# Substitutions in a minibinder against the sulfurtransferase TusA

We start with a 78-residue helical minibinder, which rests its second and third helices against the sulfurtransferase TusA from Actinomycetes. Every structure and outcome here is computed, and none comes from an experiment.

The target sequence is: MTGPDEVTRPAAPTAPAEVLDCRGQRCPLPVIGLARRLPELPVGAVLRVLADDPAAAVDIPAWCRMRGQEFVAAHSEGPGYEVRRTH

The starting design is: NYFERKMLKLLKKVKKIAKKIDDEDVDTGYEIIMNAGQTMLKDKSLSKKQEKKAIKIFKSYVETFEKVVEEKIKEKNQ

On helix 2, the binder's I32 nestles among target V31, D59, A62, W63 and M66, while its D25 and E31 form salt bridges with target R36 and R67. On helix 3, Y61, T64 and V68 cover the target's C27, P28 and L29. Both chains have an I32, so watch which is meant. Each round modifies the best design so far, which we call the reference.

Round 1. Y61E is predicted to improve binding greatly. The tyrosine lies against target C27 and A55 and hydrogen-bonds to D59. Glutamate keeps C27 but brings a negative charge near D59, which would normally be a cost. Elsewhere, binder F65 gains target P28 and binder V68 loses target I32. A smaller side chain may let helix 3 settle differently, but the contacts do not explain so large a gain. We carry E61 forward.

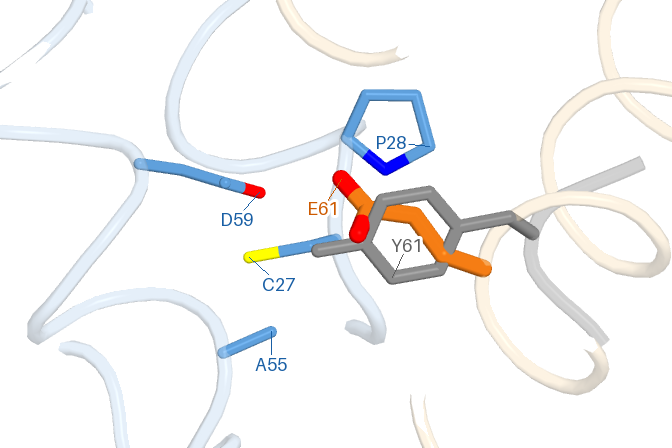
Y61E near target C27, P28, A55 and D59, with the old side chain gray, the new one orange and target residues blue. Dashes in these pictures mark polar contacts in a single prediction; the description keeps to bonds found in a majority of the models.

Round 2. A36Y/V68F outperforms the reference in silico. On helix 2, an alanine that only grazes target D59 becomes a tyrosine reaching A55 and V58. On helix 3, phenylalanine keeps target L29 and recovers target I32. Binder I57 also meets target P54 and A55. Both rings plausibly bury more nonpolar surface, though we cannot divide the credit. Both join the reference.

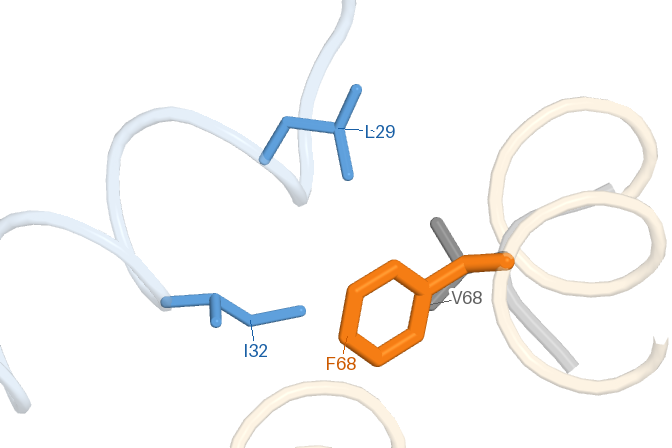
V68F beside target L29 and I32.

Round 3. G29T/N35W is strongly disfavored by the calculation. In the reference, G29 skims target P28 and I32, and N35 leans on target M66. The variant cannot be placed reliably, so we have no new contacts to read. Either enlargement could crowd helix 2 off the surface.

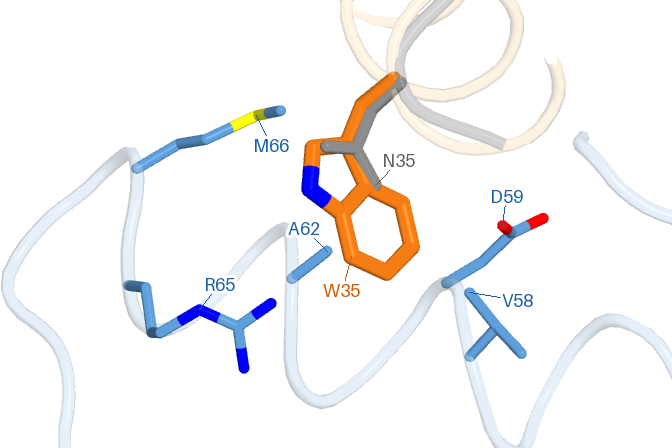
N35W, overlaid on the reference pose, with target V58, D59, A62, R65 and M66.

Round 4. With E24Q/I32M, the design underperforms badly in silico. Position 24 makes no lasting contact either way, and methionine meets the same target residues as isoleucine: V31, D59, W63 and M66. Binder T28 gains target V31 and A35, but Y36 loses target A55 and V58. The longer methionine may shift helix 2, although this pair does not isolate it.

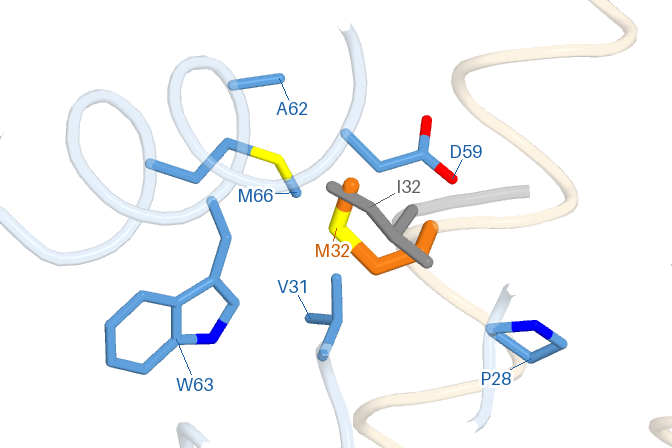
I32M among target V31, D59, W63 and M66.

Round 5. E31L/S60N leaves predicted binding about level. Leucine trades the salt bridge with target R67 for a glancing touch on M66, and position 60 stays at the fringe of target R26. The bridge seems dispensable in this combination, but with no clear gain we keep the reference.

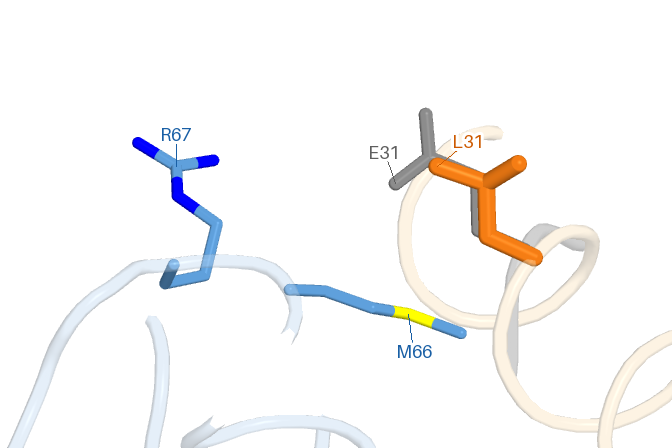
E31L beside target M66 and R67.

Round 6. The calculation is indifferent to E24S. Neither glutamate nor serine engages the target steadily from this spot on helix 2, which probably explains why removing the charge matters so little. E24 stays.

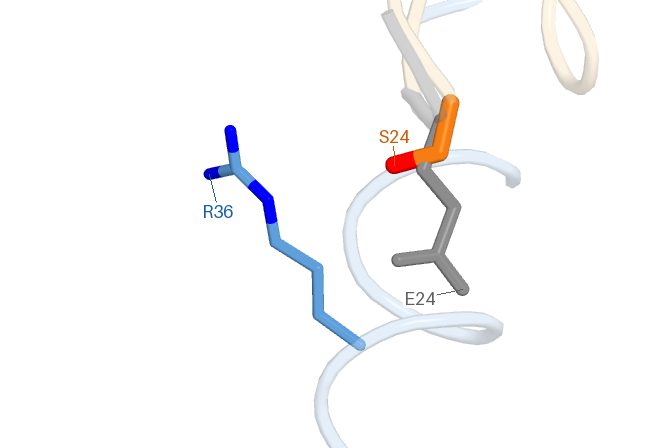
E24S shown with target R36.

Round 7. G29Y is predicted to impair binding severely, and the variant finds no dependable placement. This time the glycine is changed alone. Having no side chain, it presumably lets helix 2 pass close over target P28 and I32, where an aromatic ring has no room.

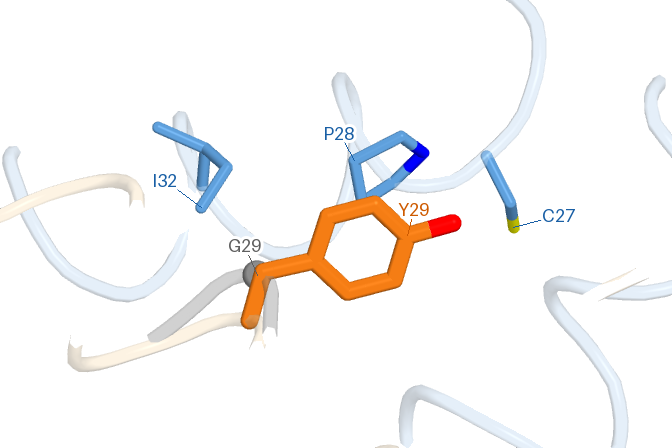
G29Y with target C27, P28 and I32.

Round 8. Y36R performs on a par with the reference in silico. The tyrosine covers target A55 and V58, whereas the arginine stretches along C27, A55 and D59. Binder T28 gains target V31 and A35, while I57 loses target P54 and A55. These shifts may cancel, and we retain Y36.

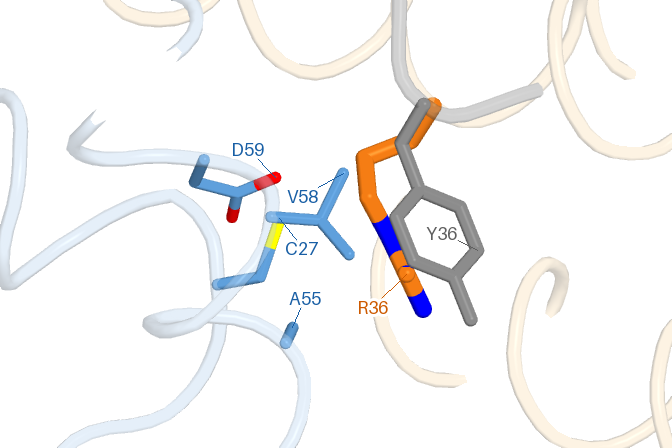
Y36R near target C27, A55, V58 and D59.

Round 9. The calculation heavily disfavors E31G/I32N. Glycine gives up the bridge to target R67 and tends to loosen a helix. Asparagine keeps target V31 but loses D59, W63 and M66, leaving a polar amide at a largely nonpolar site. Either substitution could account for the drop.

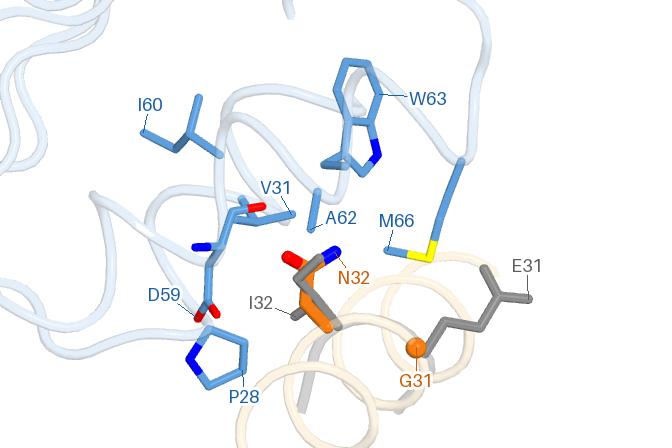
E31G/I32N with target V31, D59, W63 and M66.

Round 10. I32N/Y36V underperforms the reference in silico by a wide margin. Here asparagine touches target V31 and W63 and hydrogen-bonds to the backbone of D59 and W63, but loses M66. Valine holds target V58 and lets go of A55. The new hydrogen bonds apparently cannot repay the lost nonpolar packing. Both poor variants containing N32 cast suspicion on it, though neither tests it alone.

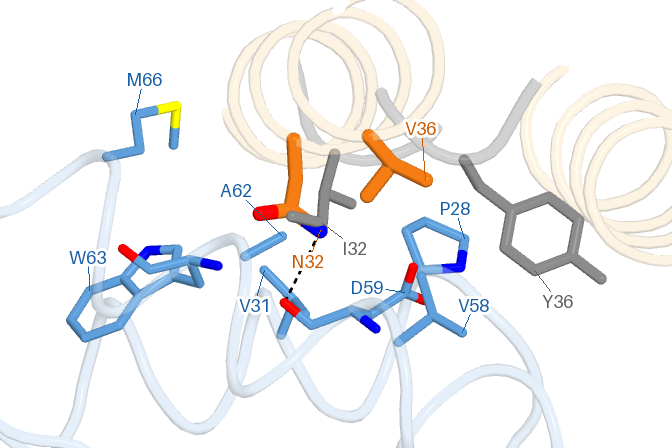
I32N/Y36V among target V31, V58, D59, W63 and M66.

Round 11. For T64D, the prediction is sharply impaired binding. The threonine on helix 3 fits against target R26, P28 and L29, and with aspartate no trustworthy arrangement emerges. You might expect an acid to suit the nearby arginine, but burying a charge against proline and leucine probably costs more than that pairing offers.

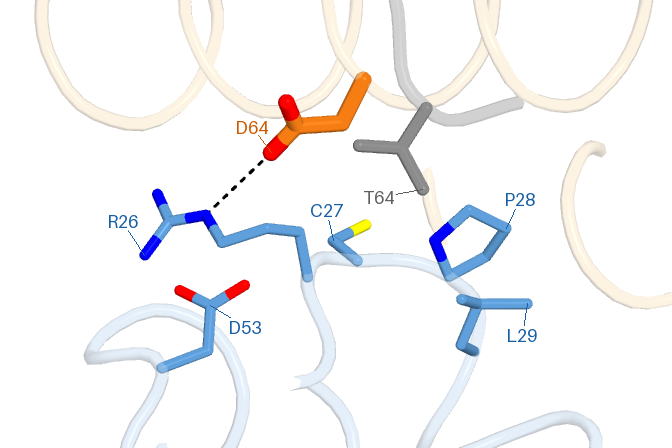
T64D beside target R26, C27, P28, L29 and D53.

Round 12. G29R is strongly disfavored in the calculation, and again the binder's position becomes uncertain. A flexible, charged side chain fails here much as the aromatic one does. The likely common cause is lack of space against target P28 and I32.

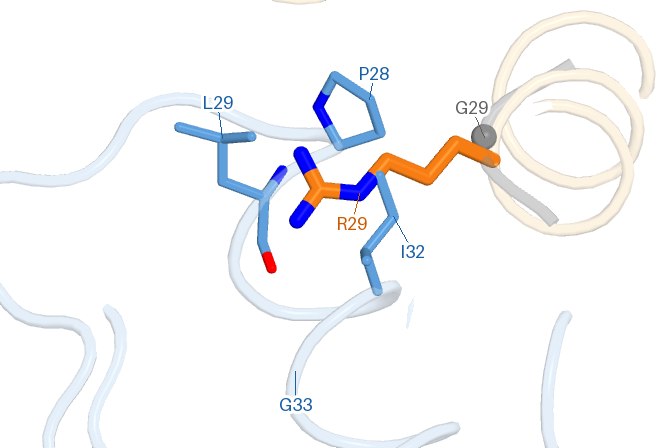
G29R, overlaid on the reference pose, with target P28, L29, I32 and G33.

Round 13. E31S/S60E underperforms in silico. Serine loses the bridge to target R67 and only brushes M66, while the new glutamate remains marginal to target R26. Round 5 loses the same bridge without penalty, so that alone is no explanation. Serine's weaker helix preference or the added charge at 60 might be responsible.

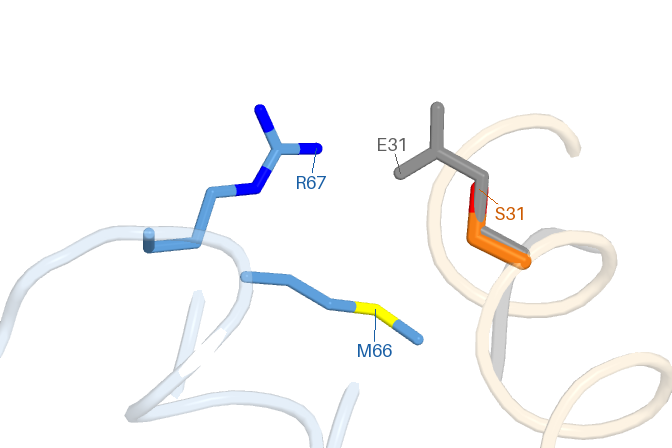
E31S beside target M66 and R67.

Round 14. I32V/F58L is predicted to improve binding. Valine keeps target V31, D59 and W63 while releasing M66, and binder T28 and N35 gain target V31 and A62, respectively. A smaller branched residue may seat helix 2 more snugly. Position 58, on helix 3, has no stable target contact before or after, but could act through the binder's own fold. We carry both forward without knowing which matters more.

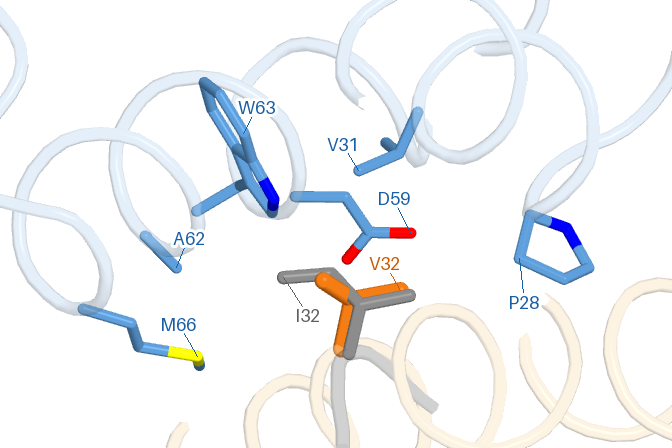
I32V among target V31, D59, A62, W63 and M66.

Round 15. T28W/Y36L greatly underperforms the new reference in silico. Binder T28 sits against target V31 and I32, and Y36 against target V58, but the variant has no well-defined binding mode. Tryptophan may be too large for the threonine's space, though the leucine could contribute.

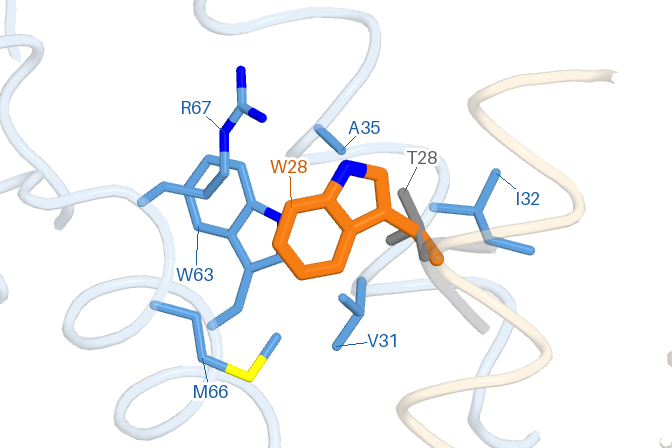
T28W with target V31, I32, A35 and W63.

Round 16. With S60W/T64Y, binding is predicted to be much impaired. Serine and threonine both hydrogen-bond to target R26 in the reference, and those bonds disappear. Tryptophan finds no steady partner, and tyrosine touches R26 but loses P28 and L29. This stretch of the target appears to suit small hydroxyl side chains better than a pair of large rings.

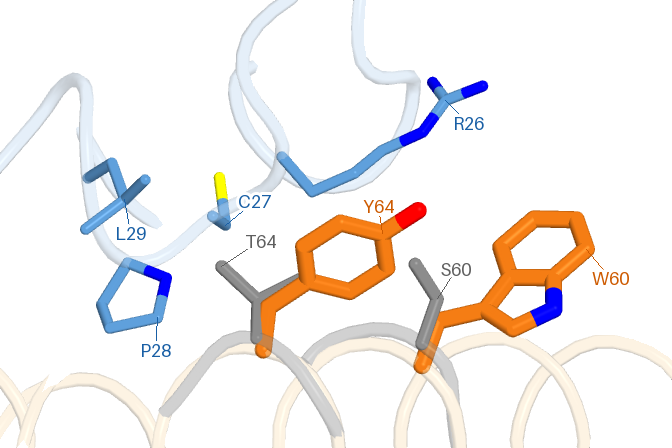
S60W/T64Y near target R26, C27, P28 and L29.

Round 17. D25M/F68I makes little difference to computed binding. Methionine still lies along target I32 and R36, without the salt bridge. Isoleucine keeps target L29 and I32 and adds P28, which binder F65 loses. Binder K72 also no longer sits near the like charge of target R36. The trades may balance, and the reference stands.

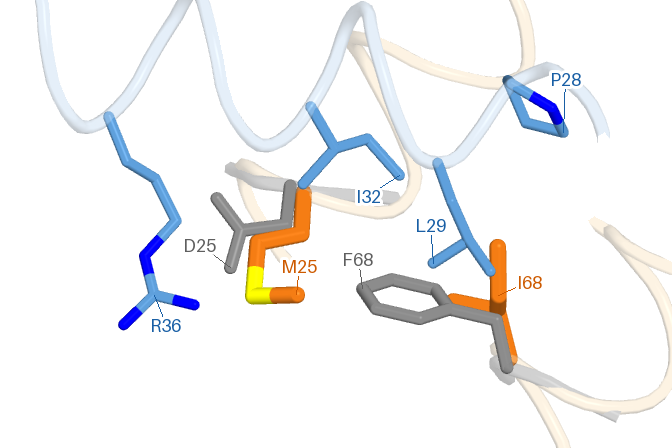
D25M/F68I with target P28, L29, I32 and R36.

Round 18. The calculation strongly disfavors D25S/T28S. In the reference these helix 2 residues together cover target V31, I32 and R36, and with serines the complex cannot be modelled with confidence. Since round 17 tolerates losing the bridge to R36, reduced packing is a plausible cause, though we cannot assign it to one position.

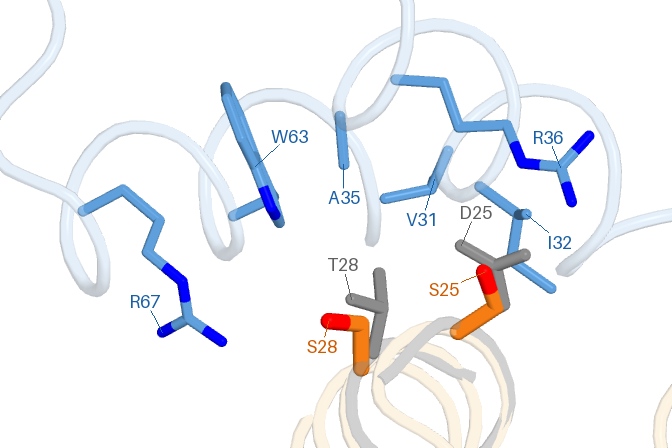
D25S/T28S, overlaid on the reference pose, with target V31, I32, A35 and R36.

The best design overall comes from round 14 and carries I32V/A36Y/F58L/Y61E/V68F. It far outperforms the start in silico, and its interface is predicted with confidence.

Its sequence is: NYFERKMLKLLKKVKKIAKKIDDEDVDTGYEVIMNYGQTMLKDKSLSKKQEKKAIKILKSEVETFEKFVEEKIKEKNQ

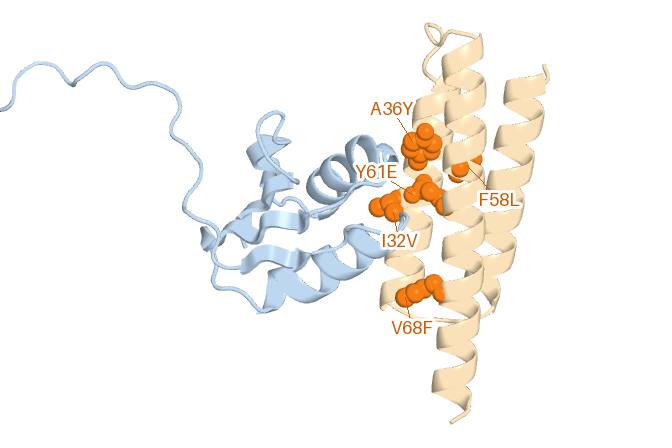
The whole final complex, with the target pale blue, the binder pale orange and side chains that differ from the start as orange spheres.

So what does TusA want from a binder? On helix 2, the predictions favor a close, compact fit: threonine at 28, glycine at 29 over target P28, and a small, branched, nonpolar residue at 32 against target V31 and W63. Position 36 accepts a long side chain, tyrosine or arginine. The salt bridges from 25 and 31 look replaceable, since variants with methionine or leucine there hold level, although those with serine or glycine, always alongside another substitution, fall behind.

On helix 3, the predictions favor glutamate over tyrosine at 61, a large gain whose cause remains unclear. They also favor threonine at 64 against target R26, P28 and L29, and are consistent with a small polar residue at 60 and a sizeable hydrophobic one at 68 over target L29 and I32. They argue against bulk at 29 and aspartate at 64 and, less certainly because the evidence comes from pairs, against asparagine or methionine at 32 and large rings at 28, 60 or 64.